# Shaping an antibody against a DUF2188 protein

The target, from a DUF2188 domain-containing protein: MAWSWRYEDADGKSIEGPTESFGGQADAESWLGQSWRELVESGAVTAILVDDERVEYKMSLLAA

The starting binder, an antibody Fv made of heavy and light variable domains: VH: EVQLVESGAEVKKPGSSVKVSCKASGYTSSASWIHWVRQAPGQGLEWMGGIIVDNGYTYYAQKFQGRVTITADESTSTAYMELSSLRSEDTAVYYCARLSLKLELSFDVWGQGTTVTVSS VL: QSALTQPASVSGSLGQSVTISCTGTSSDVGRLASVSWYQQHPGKAPNLMIYEDKRASGVSNRFSGSKSGNTASLTISGLQAEDEADYYCSSSLIFLAFVFGGGTKLTVL

The site has a helical side and an extended side. The heavy chain's first and second binding loops, CDR-H1 and CDR-H2, lie along the target's helical stretch from Gln25 to Gln34. CDR-H3 meets the target strand that carries Tyr57 and Met59, while the light chain reaches target Trp36 and the tail running from Leu61 to Ala64. Residues are numbered sequentially along each chain, without an antibody numbering scheme.

All structures and binding outcomes here are computed predictions, and none has been measured. Each variant is built on the running best and compared with it.

## CDR-L1 and the target's tail

The first mutation is light Leu32→Tyr. The original leucine sits in CDR-L1 and makes no consistent contact with the target. With tyrosine in place, predicted binding falls sharply, and the starting design remains the running best.

The variant has no reliable placement on the target, so contacts cannot explain the loss. Its neighbors, light Arg31 and Ala33, touch the target's tail in the starting design, and a bulky ring between them may disturb the loop's shape.

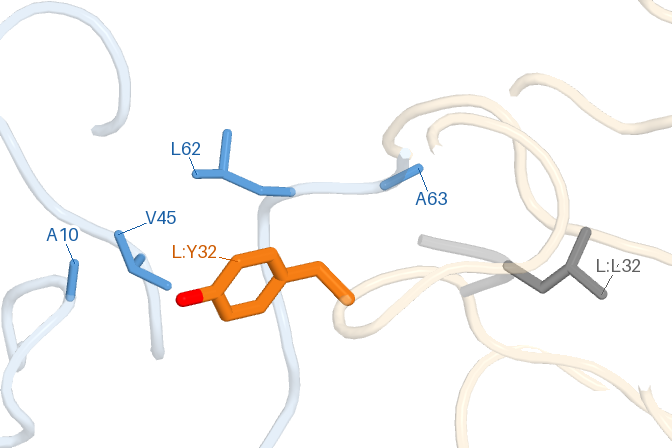
Light Leu32→Tyr overlaid on the earlier pose, with the old side chain in gray, the new one in orange, and target Ala10, Val45, Leu62 and Ala63 in blue. In every panel, a dashed line is a polar contact in that particular model; the text counts only contacts that most of the models share.

## Around target Met59

Heavy Leu105→Asn replaces a CDR-H3 leucine that rests against target Met59 with a polar residue of similar size. The resulting complex is predicted to bind more tightly than the running best, and the mutation is carried forward.

Heavy Asn105 gives up the methionine contact and forms a hydrogen bond to the backbone of target Ser60. Elsewhere, heavy Trp33 loses touch with target Glu29. The likely lesson is that the strand offers an available backbone group here, which an amide can satisfy and a leucine side chain cannot.

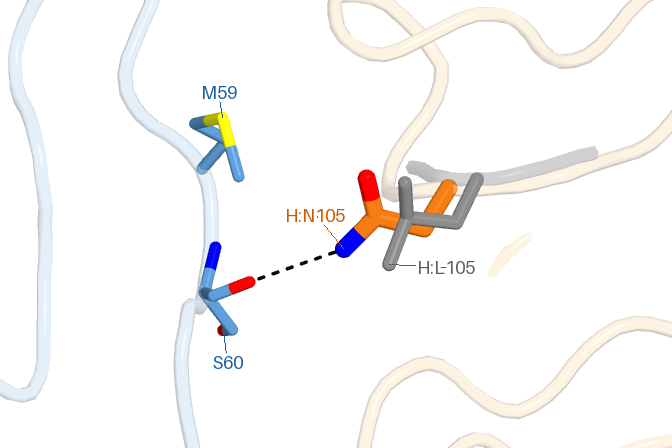
Heavy Leu105→Asn beside target Met59 and Ser60.

The next variant combines heavy Asn55→Thr with light Phe95→Val. The asparagine, in CDR-H2, hydrogen-bonds to the backbone of target Ser30. The phenylalanine, in CDR-L3, nestles among target Leu32, Trp36, Met59 and Leu61, and its backbone bonds to that of Leu61. The pair's computed effect is to reduce binding greatly, so neither mutation is kept.

No dependable complex emerges. Valine probably fills too little of the hydrophobic patch, and threonine may not reach the target backbone, but either change could be responsible.

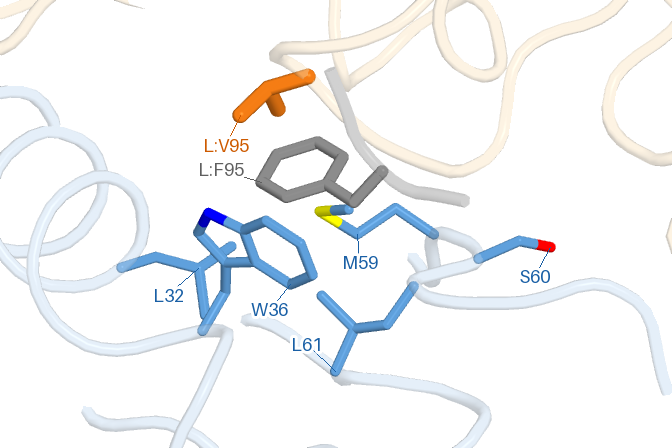
Light Phe95→Val overlaid on the earlier pose, among target Leu32, Trp36, Met59 and Leu61.

## The helical face and target Trp36

Heavy Tyr57→Phe removes only the hydroxyl from a CDR-H2 ring that lies against target Gln34. Against the target, this form is predicted to perform far worse than the running best, and the tyrosine stays.

The new ring still meets target Gln34. The losses appear across the interface, where light Ile94 leaves target Leu62 and light Phe95 loses its backbone hydrogen bond with target Leu61. The antibody may have shifted as a whole, though the local contacts do not show why the hydroxyl matters.

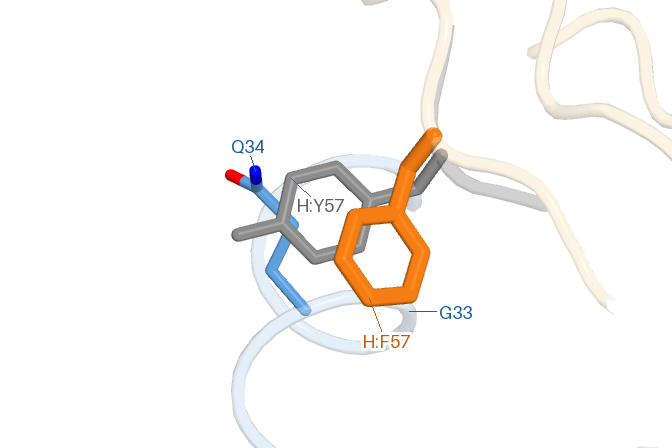
Heavy Tyr57→Phe next to target Gly33 and Gln34.

Heavy Trp33→Phe arrives together with light Leu96→Pro. The CDR-H1 tryptophan covers target Gly33, and the CDR-L3 leucine leans on target Trp36. Introduced into the running best, the pair produces a gain in predicted binding, and both mutations are carried forward.

Heavy Phe33 still covers target Gly33 and also reaches Glu29, while light Pro96 keeps the contact with target Trp36. Nearby, heavy Ala31 settles against target Glu29, and light Phe95 trades target Leu32 for Gly33. Glycine leaves a shallow spot on a helix, which the smaller ring may fit more closely, and proline may steady CDR-L3. Neither mutation is tested alone, so the gain belongs to the pair.

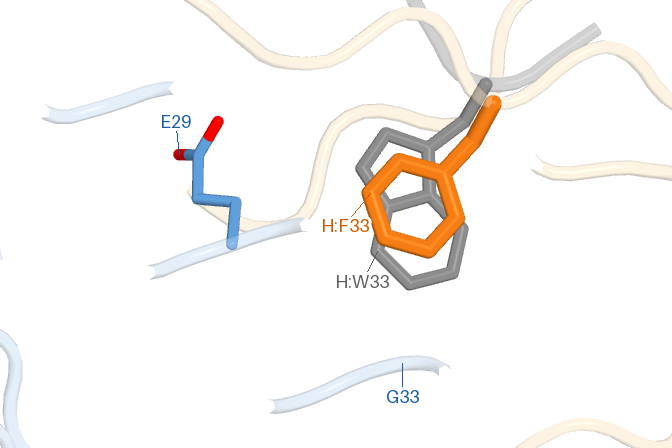
Heavy Trp33→Phe with target Glu29 and Gly33.

Another pair is heavy Ser30→Arg and heavy Tyr57→Gln. The CDR-H1 serine hydrogen-bonds to target Gln25, and the tyrosine lies against target Gln34. With both in place, modelled binding drops steeply, and the variant is set aside.

Its position on the target is uncertain. Arginine may be too long to reproduce the serine's close-range bond, and glutamine removes the ring from a position already sensitive to a smaller change. These effects cannot be separated here.

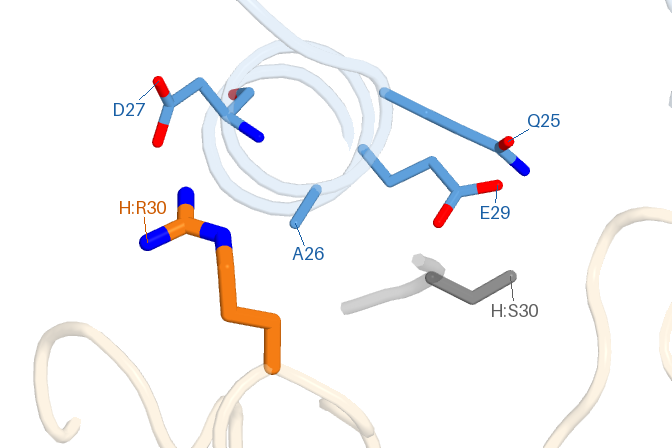
Heavy Ser30→Arg overlaid on the earlier pose, near target Gln25, Ala26, Asp27 and Glu29.

Light Ile94→Val trims a carbon from a CDR-L3 side chain that touches target Trp36 and Leu62. The complex is expected to bind about as tightly as the running best, which keeps its isoleucine.

Valine reaches the same target residues. Both side chains are hydrophobic and branch close to the backbone, so the extra carbon seems to contribute little.

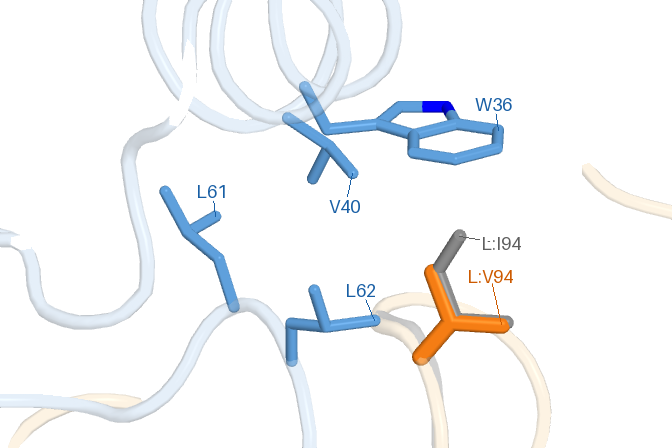
Light Ile94→Val alongside target Trp36, Val40, Leu61 and Leu62.

Heavy Ile52→Asn puts an amide in CDR-H2, where isoleucine lies across target Ser30 and Gly33. The predicted effect is a large reduction in binding, and isoleucine is retained.

The variant finds no well-defined binding arrangement. Isoleucine probably provides a snug nonpolar cover for the helix, whereas asparagine would have to shed water, perhaps with no hydrogen bond in return. A similar substitution helps at heavy position 105, but there the amide has a backbone partner.

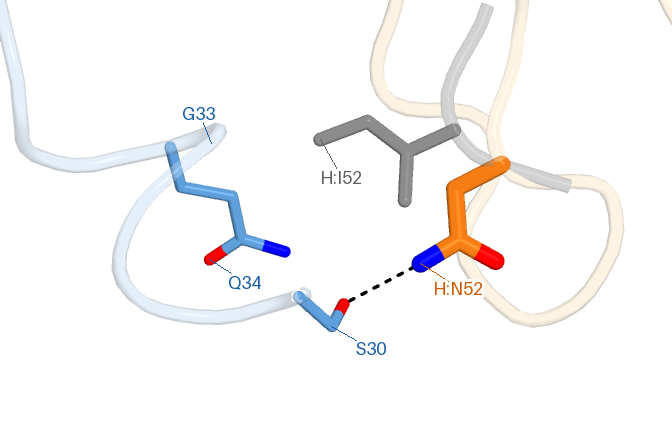
Heavy Ile52→Asn with target Ser30, Gly33 and Gln34.

## CDR-H3, CDR-L3 and the target's strand

Heavy Lys102→Val changes a CDR-H3 lysine that runs alongside target Tyr57. In the starting design it also forms a salt bridge with target Glu56, though the running best lacks that link. The mutation produces a large loss in computed binding and is discarded.

There is no trustworthy structure to inspect. Lysine has a long, flexible hydrocarbon stem that can lie against a ring while its charged tip stays in water. Valine may lack the reach, and losing a positive charge near acidic target residues could also matter.

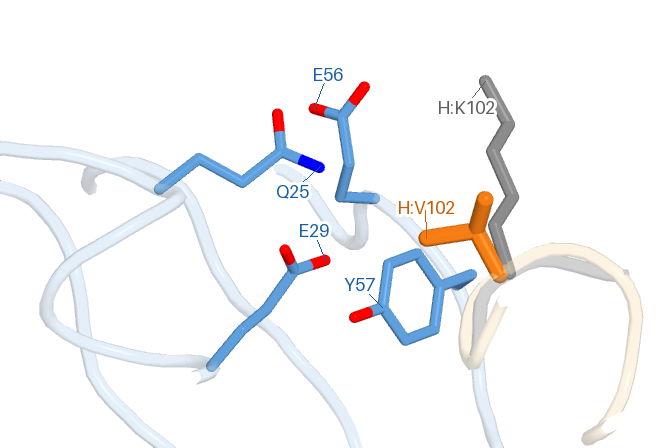
Heavy Lys102→Val overlaid on the earlier pose, with target Gln25, Glu29, Glu56 and Tyr57.

Next door, heavy Leu101→Glu alters a residue that spans helix and strand, touching target Glu29, Tyr57 and Met59. The modelled interaction loses a great deal of strength against the running best, so leucine stays.

The prediction cannot place this variant with confidence. A plausible cause is that glutamate would bury a negative charge against a largely hydrophobic surface, close to the like charge of target Glu29.

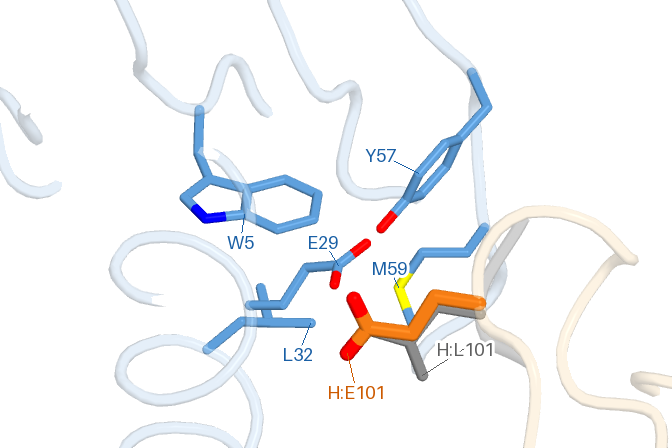
Heavy Leu101→Glu overlaid on the earlier pose, among target Trp5, Glu29, Leu32, Tyr57 and Met59.

Light Phe95→Lys replaces the ring that now sits among target Gly33, Trp36, Met59 and Leu61, at a position whose backbone also bonds to target Leu61. With lysine in place, predicted binding falls a long way, and the running best is unchanged.

No convincing complex forms in the model. Lysine probably cannot match the broad, flat surface of phenylalanine, and its charge would be poorly accommodated between nonpolar side chains.

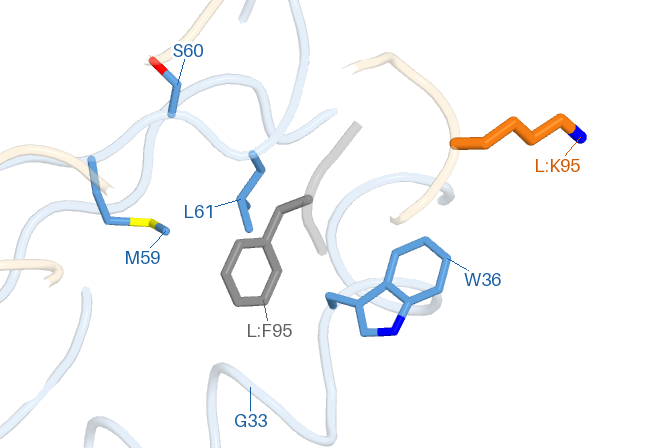
Light Phe95→Lys overlaid on the earlier pose, surrounded by target Gly33, Trp36, Met59 and Leu61.

Heavy Asn55→Thr returns, this time with heavy Lys102→Phe. The asparagine now hydrogen-bonds to target Gln34 as well as to the backbone of target Ser30, and the lysine flanks target Tyr57. This complex is predicted to bind much less tightly than the running best, and both mutations are dropped.

Its geometry is unresolved. A phenylalanine might in principle stack with the target tyrosine, but any such benefit is invisible here. Threonine may break the asparagine's bonds, the ring may be a poor substitute for lysine, or both.

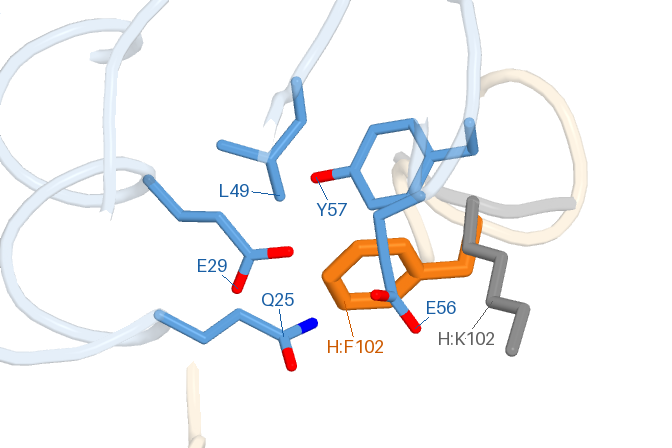
Heavy Lys102→Phe overlaid on the earlier pose, near target Glu29, Leu49, Glu56 and Tyr57.

Heavy Phe33→Val and heavy Lys102→Tyr together remove the ring over target Glu29 and Gly33 and add one where lysine meets target Tyr57. Their expected effect is to reduce binding severely, and neither is adopted.

Again the model offers no firm placement. Valine may leave a gap over the helix, although its role is not isolated. Every replacement of heavy Lys102 removes both charge and flexibility, but only Lys102→Val is tested alone.

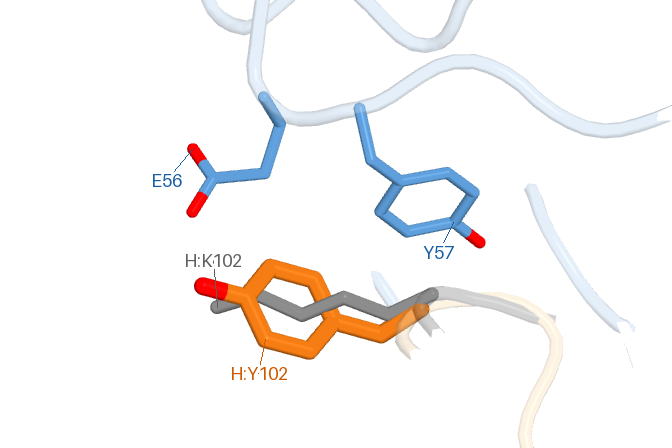
Heavy Lys102→Tyr overlaid on the earlier pose, beside target Glu56 and Tyr57.

## Along the helix from target Ala26 to Trp36

Heavy Ala31→Ile enlarges a CDR-H1 residue that tucks against target Ala26 and Glu29 and hydrogen-bonds to that glutamate through its own backbone. In the prediction, this form performs far worse than the running best, so alanine remains.

Isoleucine still touches target Glu29 but loses the hydrogen bond and the contact with target Ala26. Heavy Ser29 and Ser30 also lose their bonds to target Gln25, and the backbone link between heavy Ser29 and target Ala26 disappears. The added bulk appears to wedge the loop away from the helix.

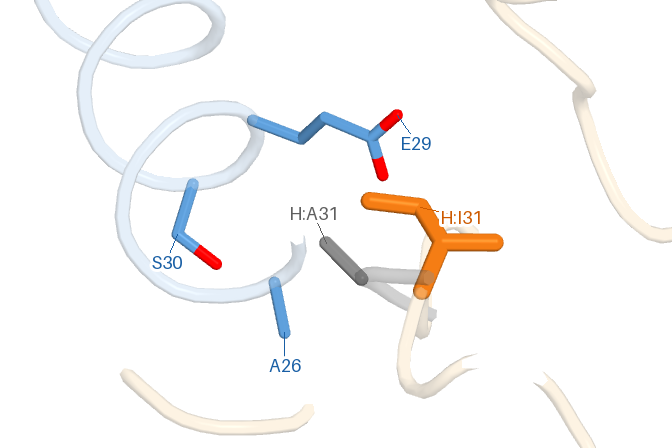
Heavy Ala31→Ile facing target Ala26, Glu29 and Ser30.

Heavy Ala31→Ser instead adds a hydroxyl to the same alanine beside target Ala26 and Glu29. It produces essentially no net change in predicted binding, and the running best keeps alanine.

Serine preserves the original contacts and also touches and hydrogen-bonds to target Ser30. Meanwhile, heavy Asn55 loses its bond to the backbone of that same target residue. Serine seems small enough to fit, with the new bond perhaps offset by the lost one.

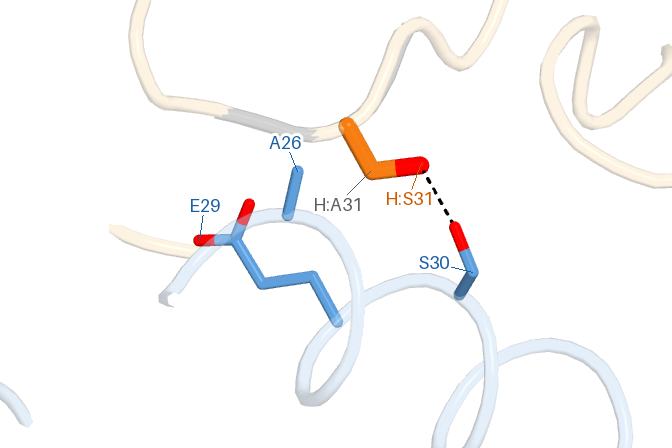
Heavy Ala31→Ser facing target Ala26, Glu29 and Ser30.

Heavy Tyr57→Trp and light Phe95→His each exchange one aromatic ring for another. The tyrosine contacts target Gln34, while the phenylalanine meets target Gly33, Trp36, Met59 and Leu61. The computed interaction is far weaker than that of the running best, and the pair is not kept.

Without a credible bound structure, the cause remains open. Tryptophan may be too large for its place, and histidine too polar for the hydrophobic patch. Keeping both positions aromatic is apparently not enough.

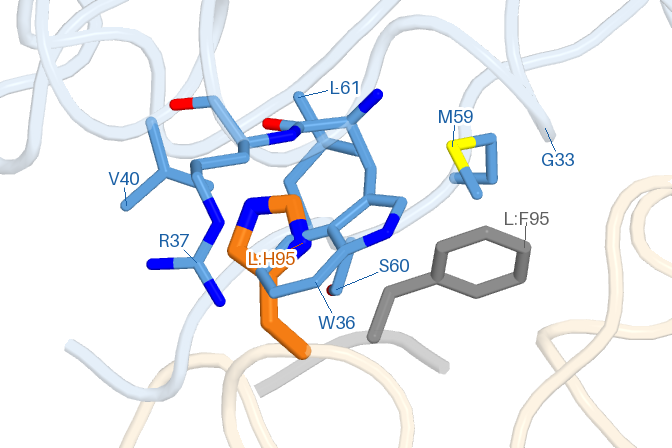
Light Phe95→His overlaid on the earlier pose, among target Gly33, Trp36, Met59 and Leu61.

Heavy Ala31→Arg and heavy Asn55→Gln lengthen side chains that face the helix. The alanine sits against target Ala26 and Glu29, and the asparagine bonds to target Gln34 and the backbone of target Ser30. With both in place, predicted binding falls steeply, and the running best stands.

The variant has no clear footing on the target. Arginine could in principle pair with target Glu29, but it may crowd the loop as isoleucine seems to. Glutamine could also carry its amide past the asparagine's partners, so neither mutation can be singled out.

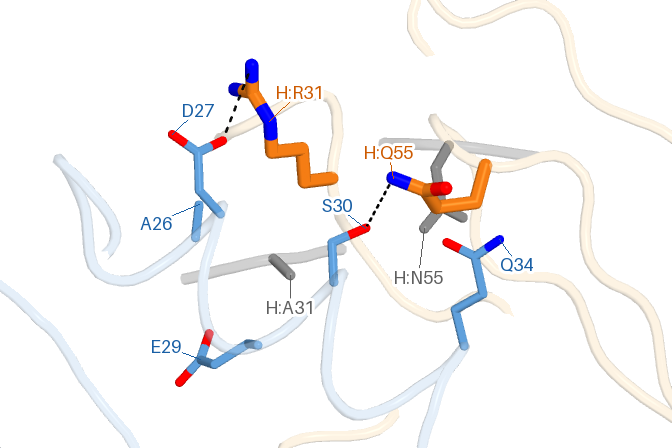
Heavy Ala31→Arg and heavy Asn55→Gln with target Ala26, Asp27, Glu29, Ser30 and Gln34.

## The whole interface

The best design overall carries heavy Leu105→Asn, heavy Trp33→Phe and light Leu96→Pro. It is predicted to bind far better than the starting antibody, and its interface is modelled with confidence.

Its sequence is: VH: EVQLVESGAEVKKPGSSVKVSCKASGYTSSASFIHWVRQAPGQGLEWMGGIIVDNGYTYYAQKFQGRVTITADESTSTAYMELSSLRSEDTAVYYCARLSLKLENSFDVWGQGTTVTVSS VL: QSALTQPASVSGSLGQSVTISCTGTSSDVGRLASVSWYQQHPGKAPNLMIYEDKRASGVSNRFSGSKSGNTASLTISGLQAEDEADYYCSSSLIFPAFVFGGGTKLTVL

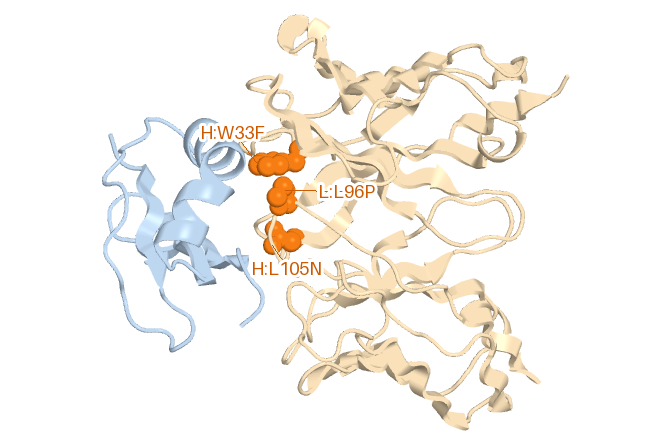
The final complex, with the target in pale blue, the binder in pale orange, and the side chains that differ from the start as orange spheres.

Along the target helix, the predictions favor a close fit. A small residue at heavy 31, alanine or serine, lets heavy Ser29 and Ser30 reach target Gln25. Heavy 52 suits the nonpolar isoleucine, and heavy 57 prefers tyrosine even over phenylalanine. Phenylalanine at heavy 33 is favored in combination with proline at light 96. Heavy Asn55 and Tyr59 add hydrogen bonds to the helix, though neither contribution is isolated.

Between helix and strand, the predictions favor hydrophobic side chains: leucine at heavy 101, phenylalanine at light 95, and isoleucine or valine at light 94. Along the strand, they favor the long lysine at heavy 102 and an asparagine at heavy 105 that bonds to the target backbone. Light Leu93 and Phe95 hold the target's tail through backbone hydrogen bonds.

The changes to avoid, on these predictions, are bulk at heavy 31, a charge at heavy 101 or light 95, an amide at heavy 52, and a short branched residue at heavy 102. A large ring at light 32 is also disfavored, even though the leucine there has no steady contact with the target. New polar groups look most promising where they fit the available space and find a partner without displacing an existing bond.